Changing a minibinder against xyloglucan-specific endoglucanase A

The target is a eukaryotic xyloglucan-specific endo-beta-1,4-glucanase A: MKLSLLSLATLASAASLQRRSDFCGQWDTATAGDFTLYNDLWGESAGTGSQCTGVDSYSGDTIAWHTSWSWSGGSSSVKSYVNAALTFTPTQLNCISSIPTTWKWSYSGSSIVADVAYDTFLAETASGSSKYEIMVWLAALGGAGPISSTGSTIATPTIAGVNWKLYSGPNGDTTVYSFVADSTTESFSGDLNDFFTYLVDNEGVSDELYLTTLEAGTEPFTGSNAKLTVSEYSISIE

The starting binder is a 67-residue miniprotein: MDLIIRVYDRDGTLLVEEEFDVPFNEDNEKQKFQFIQRKFMFYLREFGRDITVEVELPDGTIIRIRR

Co-folded model of the target and the binder:
Amino acid sequence: MKLSLLSLATLASAASLQRRSDFCGQWDTATAGDFTLYNDLWGESAGTGSQCTGVDSYSGDTIAWHTSWSWSGGSSSVKSYVNAALTFTPTQLNCISSIPTTWKWSYSGSSIVADVAYDTFLAETASGSSKYEIMVWLAALGGAGPISSTGSTIATPTIAGVNWKLYSGPNGDTTVYSFVADSTTESFSGDLNDFFTYLVDNEGVSDELYLTTLEAGTEPFTGSNAKLTVSEYSISIE
Amino acid sequence: MDLIIRVYDRDGTLLVEEEFDVPFNEDNEKQKFQFIQRKFMFYLREFGRDITVEVELPDGTIIRIRR
Repeated sequence: MKLSLLSLATLASAASLQRRSDFCGQWDTATAGDFTLYNDLWGESAGTGSQCTGVDSYSGDTIAWHTSWSWSGGSSSVKSYVNAALTFTPTQLNCISSIPTTWKWSYSGSSIVADVAYDTFLAETASGSSKYEIMVWLAALGGAGPISSTGSTIATPTIAGVNWKLYSGPNGDTTVYSFVADSTTESFSGDLNDFFTYLVDNEGVSDELYLTTLEAGTEPFTGSNAKLTVSEYSISIE
Repeated sequence: MDLIIRVYDRDGTLLVEEEFDVPFNEDNEKQKFQFIQRKFMFYLREFGRDITVEVELPDGTIIRIRR
């Protein structure tokens, strides 16, 4: 709680007025603006290490944040998906006009195997379990690869001015589609809805499904003294 | 699996208790986490205030998430 409050600084001059303590627990969160940051160390038992995350600043639908980690072991297993999740009412795809987004980030560290990706989920009801997981990978560092039934792309679309390789594969009862940028994309702007429209038009995804989750973050596999810095992430559903 | 989700306000008042039969197994940790996070986000939006969400797993484990 407290503490030290607070300075006399005005809101405008205080883009970094408040520092938040980094959080390191498997289920720890922090709420900032329209976002909840989740440490989300869902796969930590597959390896050894730690990950700590913190908010740097936020204003409305825009957030800056970071996550610092080291993970060893379990080289084929994801250790976490630390992410900024947008808070919104689950909405059917056919009721969405656009999802404008900007994401600027950088990664430092040694021997990093990780993705930097949006992760979204579609379900048959607003509160139900997921039918599809749709990922958009801005980076596949160190040979990270998405879930794929065949190991090969199923399509190579151009969306938002970027060339993607599309992969699909099951994870339990959920079908995963992953658009992987051909080149690491450290500054992305576009309409995220274009990926859903592509799948509706080309892969038989129903536009009556609900978008229930919209997250942006990183899935580390292994690496030493790694740090993702998100200097700007904005997103809204129109 | 059967998950029991309980939502409490900051005074400890039980706001919601609901059971879910979800199609996860022991190897679907990612899907389990994502489901729990979506429920936390849903209730945070519904109540608009500080809450604690407790998820009871079939083995009796209690996961507690709060703002």

The site includes the target's aromatic Trp27, Tyr38 and Trp42, its acidic Asp40, and a loop containing Thr87 and Thr89. The binder lays its helix across these residues, while its last strand rests near target Trp27 and Thr29. All structures and binding changes here come from a computational model, not from observation. Substitutions always refer to the binder, and each mutant is built on the running best, initially the starting sequence.

The first mutant is F33I/Q37Y. On the binder's helix, Phe33 lies against target Gln26, Trp27, Asp40 and Trp42, and Gln37 against target Tyr38 and Asp40. Basically, the pair pushes predicted binding downward. The model finds no reliable placement for the mutant. Losing a flat ring among tryptophans or crowding position 37 could each be responsible.

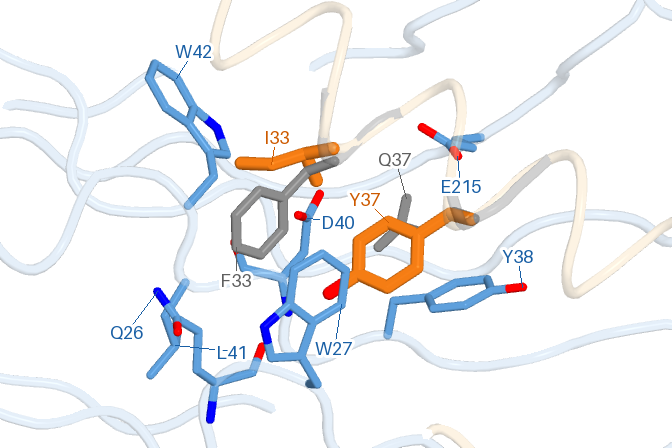
F33I/Q37Y overlaid on the earlier pose near target Trp27, Tyr38, Asp40 and Trp42, with old side chains gray, new ones orange and target residues blue. The close-ups each come from a single predicted structure, whose polar contacts are dashed; the text follows the consensus of the predictions, so the two can differ.

Q37T/I63F changes the same glutamine along with binder Ile63, which touches target Trp27 from the last strand. With these substitutions, the binder is predicted to hold the target less firmly. Its position is again uncertain. Threonine is short and branched, and phenylalanine may be too bulky beside the tryptophan.

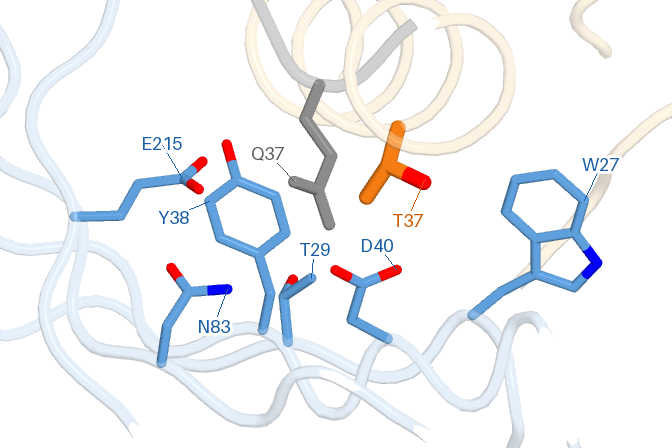
Q37T near target Trp27, Tyr38 and Asp40.

In K30S/F35L, both substitutions fall on the helix. Binder Lys30 rests on target Trp42 and forms salt bridges with target Asp119, Glu133 and Glu219, while binder Phe35 has no lasting contact. The computed effect, judged against the running best, is a reduction in binding. No dependable pose emerges. Serine lacks lysine's reach and charge, though F35L could also disturb the binder itself.

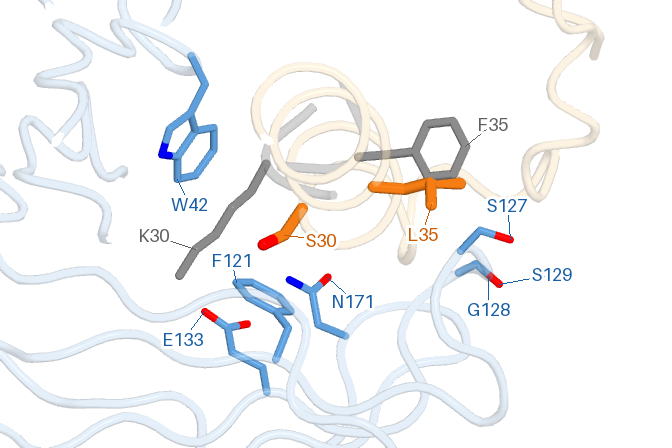
K30S/F35L overlaid on the earlier pose near target Trp42, Phe121 and Glu133.

F33Y/R66Y adds a hydroxyl to the binder ring beside target Trp27 and Trp42, and replaces binder Arg66, which has a backbone hydrogen bond with target Thr29. Following this change, the target is expected to be bound worse than by the running best. The model cannot place the binder with confidence. A hydroxyl needs space and a partner, which position 33 may not offer.

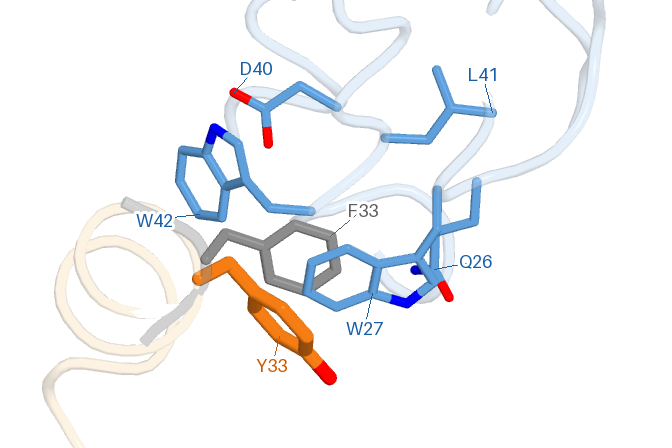
F33Y overlaid on the earlier pose near target Gln26, Trp27, Asp40 and Trp42.

Q31I/I63L alters binder Gln31, which hydrogen-bonds to target Asn171, and binder Ile63, beside target Trp27. Basically, this pushes modelled binding downward. Isoleucine's side chain cannot make that hydrogen bond and leucine branches differently from isoleucine, but without a trustworthy pose the cause stays open.

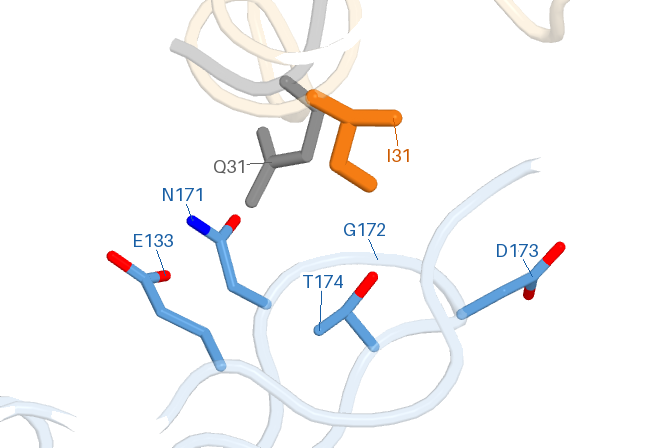
Q31I overlaid on the earlier pose near target Glu133 and Asn171.

D21E/F40H pairs binder Asp21, a strand residue with no stable target contact, with binder Phe40, which leans from the helix onto target Tyr38. With these substitutions, the binder is predicted to hold the target much more firmly, and the mutant becomes the running best. Binder His40 keeps the packing on target Tyr38 and adds a hydrogen bond to it, while Glu21 still makes no lasting contact. Histidine offers both a ring and polar nitrogens, so it is the likelier contributor, although it is not tested alone. Binder Phe33 also reaches target Leu41. Meanwhile, binder Lys30 loses its salt bridges to target Asp119 and Glu219, and binder Gln31 its hydrogen bond, so those links appear dispensable.

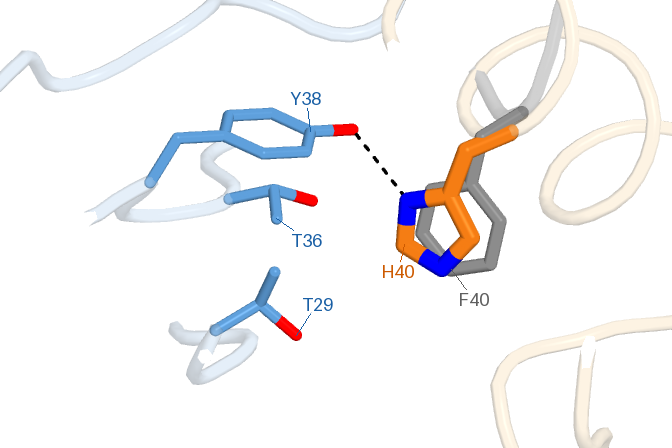
F40H near target Thr29, Thr36 and Tyr38.

F33L/R49K replaces binder Phe33, set among target Trp27, Leu41 and Trp42, and binder Arg49, a loop residue against target Thr31. The predicted effect on binding, judged against the running best, is a large reduction. No convincing pose remains. Leucine preserves hydrophobicity but not the flat aromatic face, which may be what this patch requires, though R49K could contribute.

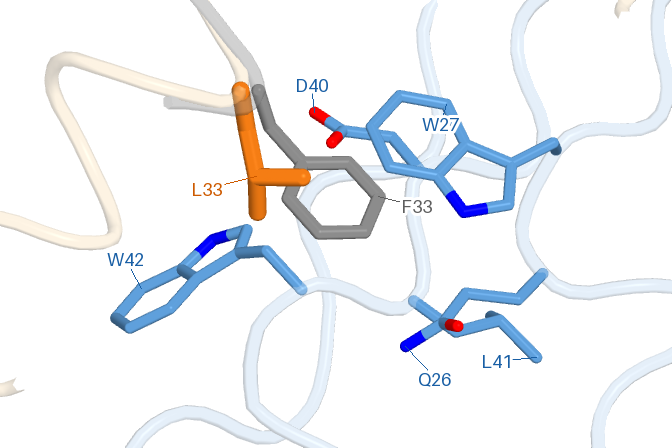
F33L overlaid on the earlier pose near target Trp27, Leu41 and Trp42.

L44I/R45L changes neighbours on the helix. Binder Leu44 only grazes target Thr31, Thr36 and Tyr38, while binder Arg45 lies against target Thr87 and Phe88 and hydrogen-bonds to the latter's backbone. Following this change, the target is expected to be bound far better, so the running best now carries D21E/F40H/L44I/R45L. Binder Ile44 remains peripheral, and Leu45 keeps the packing without the hydrogen bond. Binder Met41 now meets target Thr87 and Pro90 instead of Tyr38, and binder Phe42 also gains target Pro90. A compact nonpolar residue may let the helix settle against this loop, though the two substitutions are not separated. The gain comes despite binder Lys30 losing its salt bridge with target Glu133.

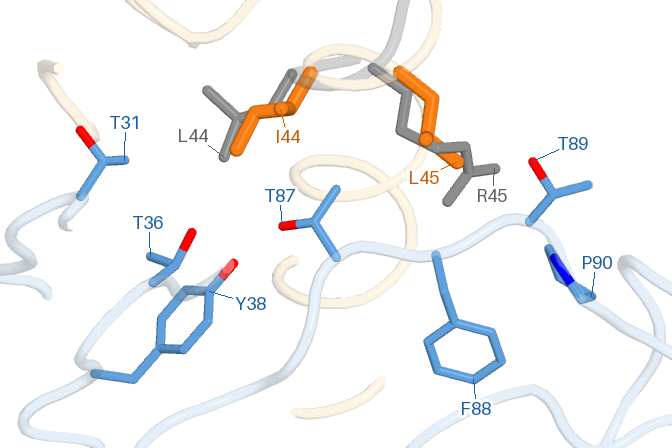
L44I/R45L near target Thr36, Thr87, Phe88 and Pro90.

Q37M/L45Y replaces binder Gln37, which now hydrogen-bonds to target Asp40 beside Tyr38, and the new Leu45, against target Thr87 and Phe88. Basically, the pair pushes predicted binding downward. Binder Met37 retains packing but loses the hydrogen bond. Binder Tyr45 gains one to target Thr89, yet binder Met41 and Phe42 both leave target Pro90. The larger ring may prop the helix away from the loop, at a cost that its new bond does not repay.

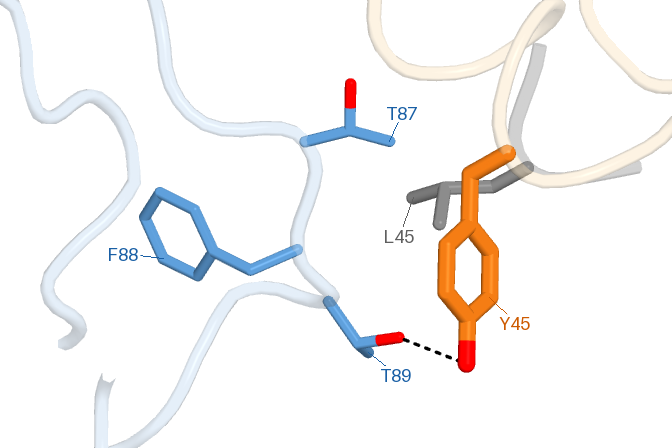
L45Y near target Thr87, Phe88 and Thr89.

E29N/K30R concerns binder Glu29, which only brushes target Trp42, and binder Lys30, which rests on it. With these substitutions, the binder is predicted to hold the target about as firmly, and the running best is unchanged. Binder Asn29 hydrogen-bonds to the backbone of target Trp42, while Arg30 keeps the packing and forms salt bridges with target Asp119 and Glu133. Binder Phe33 loses contact with target Asp40. The new polar links may barely repay the cost of shedding water.

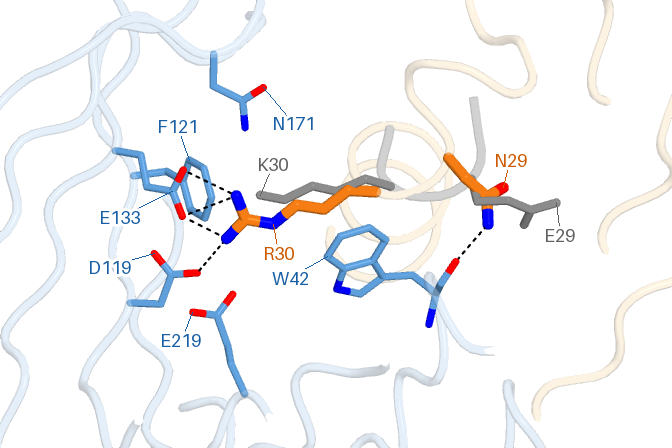
E29N/K30R near target Trp42, Asp119 and Glu133.

K30M/H40M puts methionine in place of binder Lys30, on target Trp42, and binder His40, hydrogen-bonded to target Tyr38. The modelled effect on binding, judged against the running best, is a steep reduction. The mutant has no reliable placement. It gives up both a positive charge near an acidic patch and the polar ring, and either loss could matter.

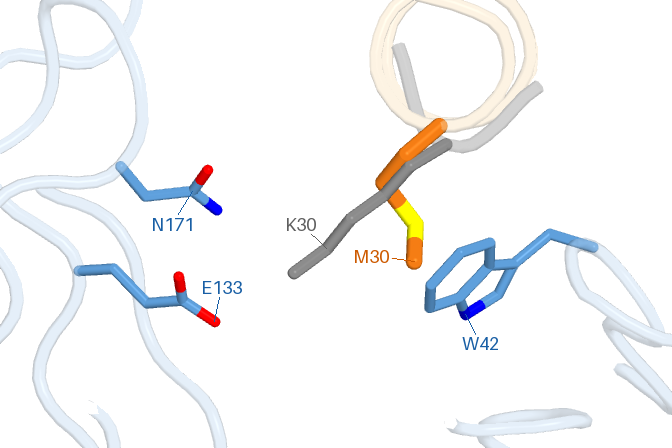
K30M overlaid on the earlier pose near target Trp42, Glu133 and Asn171.

K30M/K32I removes binder Lys30 from target Trp42 and binder Lys32 from target Trp27. Following this change, the target is expected to be bound far worse than by the running best. The binder shifts, and neither new residue keeps a stable contact. Lysine can lay its carbon chain along a tryptophan while its charge stays solvated or near acidic groups, which may explain why a purely nonpolar replacement is not equivalent.

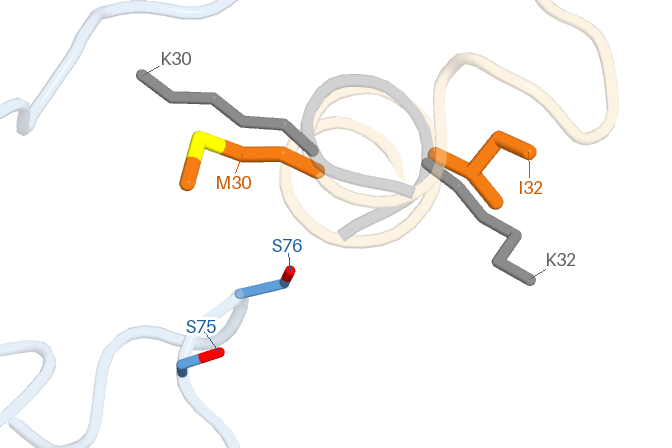
K30M/K32I near target Ser75 and Ser76, with the earlier binder overlaid on the mutant's pose.

F33Y/I36F enlarges binder Phe33, in the patch around target Trp27 and Trp42, and binder Ile36, also on target Trp27. Basically, this pushes predicted binding sharply downward. Binder Phe36 still touches target Trp27, but Tyr33 trades target Gln26 and Leu41 for Tyr38. Binder Gln37 switches its hydrogen bond from target Asp40 to Glu215, and binder Met41 leaves target Thr87 and Pro90. The added bulk probably unsettles the fit further along the helix.

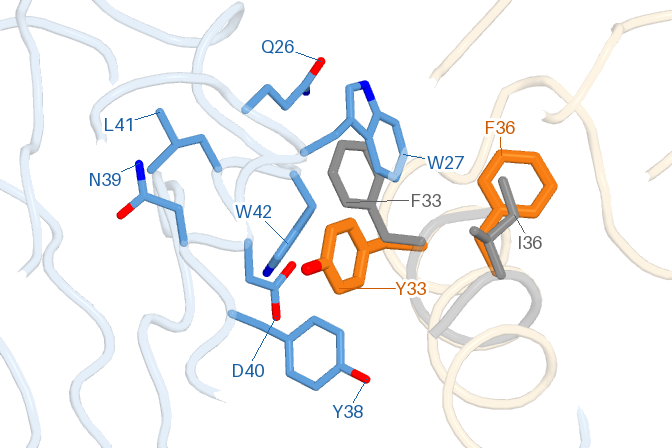
F33Y/I36F near target Trp27, Tyr38, Asp40 and Trp42.

F42W/R49Q changes binder Phe42, against target Pro90 and Ser127, and binder Arg49, which touches target Thr31 and hydrogen-bonds to the backbone of target Gly33. With this pair, the binder is predicted to hold the target about as firmly, so neither substitution is kept. Binder Trp42 still covers target Pro90, now with Ala126, and Gln49 reproduces the arginine's contacts. Position 42 seems to have spare room, and position 49 may need a hydrogen-bonding group more than a charge.

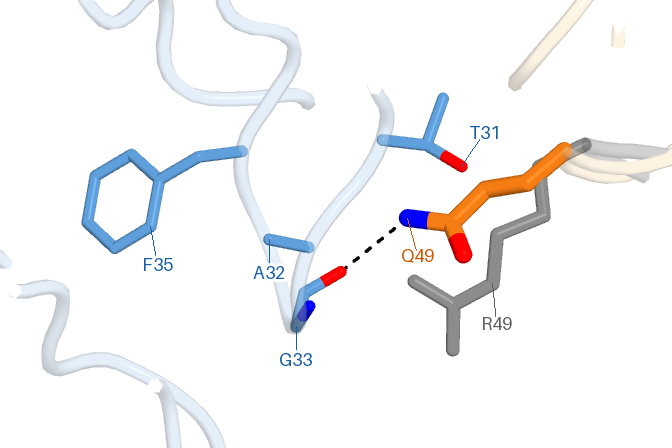
R49Q near target Thr31, Ala32 and Gly33.

Q37N/F42L shortens binder Gln37, beside target Tyr38 and Asp40, and removes the ring of binder Phe42 from target Pro90 and Ser127. The computed effect on binding, judged against the running best, is neutral, and the mutant is set aside. Binder Asn37 preserves the hydrogen bond to target Asp40 and adds a backbone one with target Tyr38. Binder Leu42 keeps target Pro90, although binder Met41 loses it. Retaining an amide and a sizeable nonpolar group plausibly explains the tolerance.

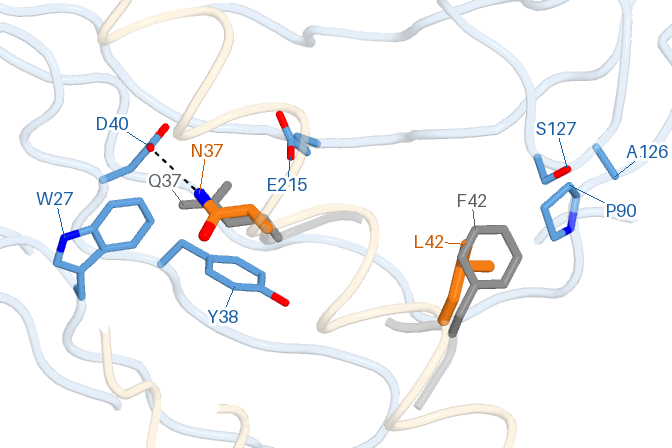
Q37N/F42L near target Tyr38, Asp40, Pro90 and Ser127.

F33I/F42A takes away the binder's ring among the target tryptophans and its ring on target Pro90. Following this change, the target is expected to be bound far worse than by the running best. Binder Ile33 reaches only target Trp27 and Trp42, and Ala42 makes no lasting contact. Binder Lys30, Ile36 and Met41 also lose their packing on target Trp42, Trp27 and Pro90, respectively. The smaller side chains probably leave both patches underfilled.

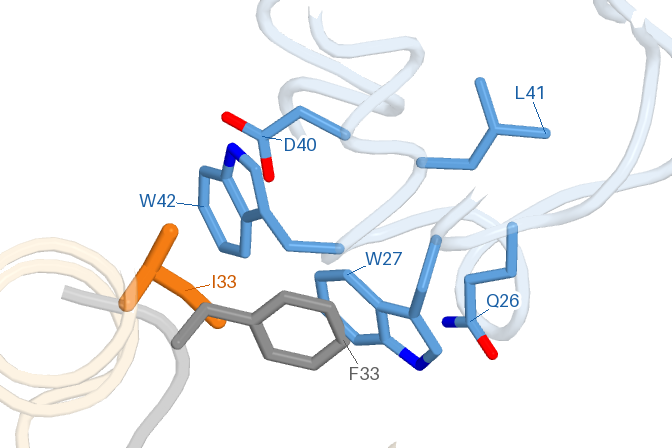
F33I near target Gln26, Trp27, Asp40, Leu41 and Trp42.

Q37D/R66H replaces binder Gln37, the hydrogen-bond partner of target Asp40, and binder Arg66, now only just in reach of target Thr29. Basically, the pair pushes modelled binding steeply downward. The binder moves, bringing its Asp37 to target Trp42 and the backbone of Val78, while its His66 grazes target Ser45. Since the similarly sized asparagine is tolerated at position 37, repulsion from target Asp40 is a reasonable inference, though R66H may share the responsibility.

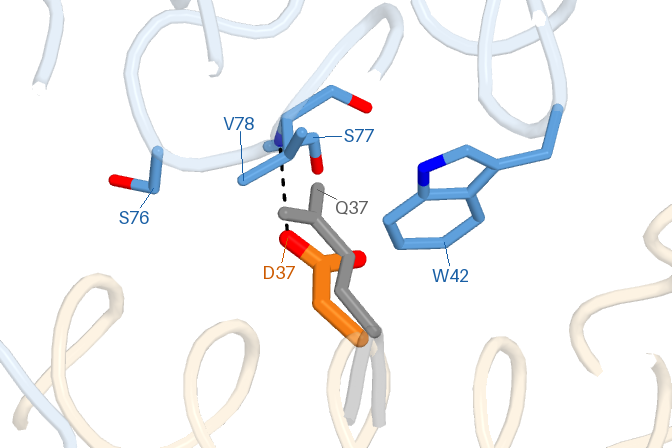
Q37D near target Trp42, Ser77 and Val78, with the earlier binder overlaid on the mutant's pose.

The best design overall is D21E/F40H/L44I/R45L, which has a confidently modelled interface and is predicted to bind far better than the start: MDLIIRVYDRDGTLLVEEEFEVPFNEDNEKQKFQFIQRKHMFYILEFGRDITVEVELPDGTIIRIRR

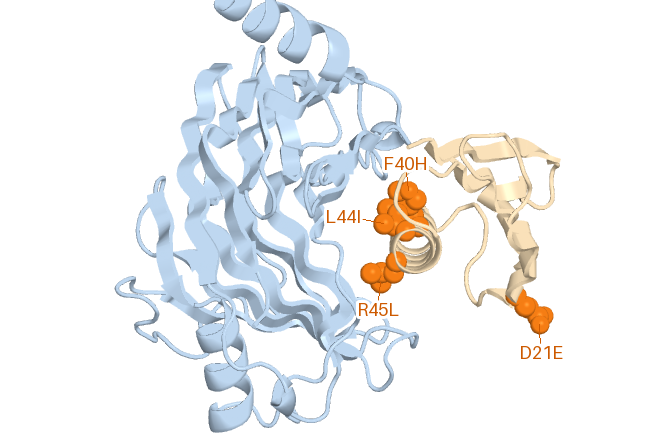
The final complex, with the target pale blue, the binder pale orange and side chains that differ from the start shown as orange spheres.

Because the substitutions come in pairs, preferences at single positions remain inferences. Around target Trp27 and Trp42, the predictions favor phenylalanine at binder position 33, flanked by lysine or arginine at 30, lysine at 32 and isoleucines at 36 and 63. At target Tyr38 and Asp40, they favor a neutral amide at binder position 37 and histidine at 40. Along the target loop from Thr87 to Pro90, they favor nonpolar packing from the binder: methionine at 41, leucine or an aromatic at 42, and leucine at 45, with isoleucine beside it at 44. Binder position 49 accepts arginine or glutamine against the target backbone.

The predictions argue against replacing binder Phe33, removing the positive charge at 30, placing an acid opposite target Asp40, or adding bulk at binder positions 36 and 45. Extra salt bridges and hydrogen bonds bring no reliable predicted gain, and the favored design is one whose helix fits both the target's tryptophan patch and its loop around Pro90.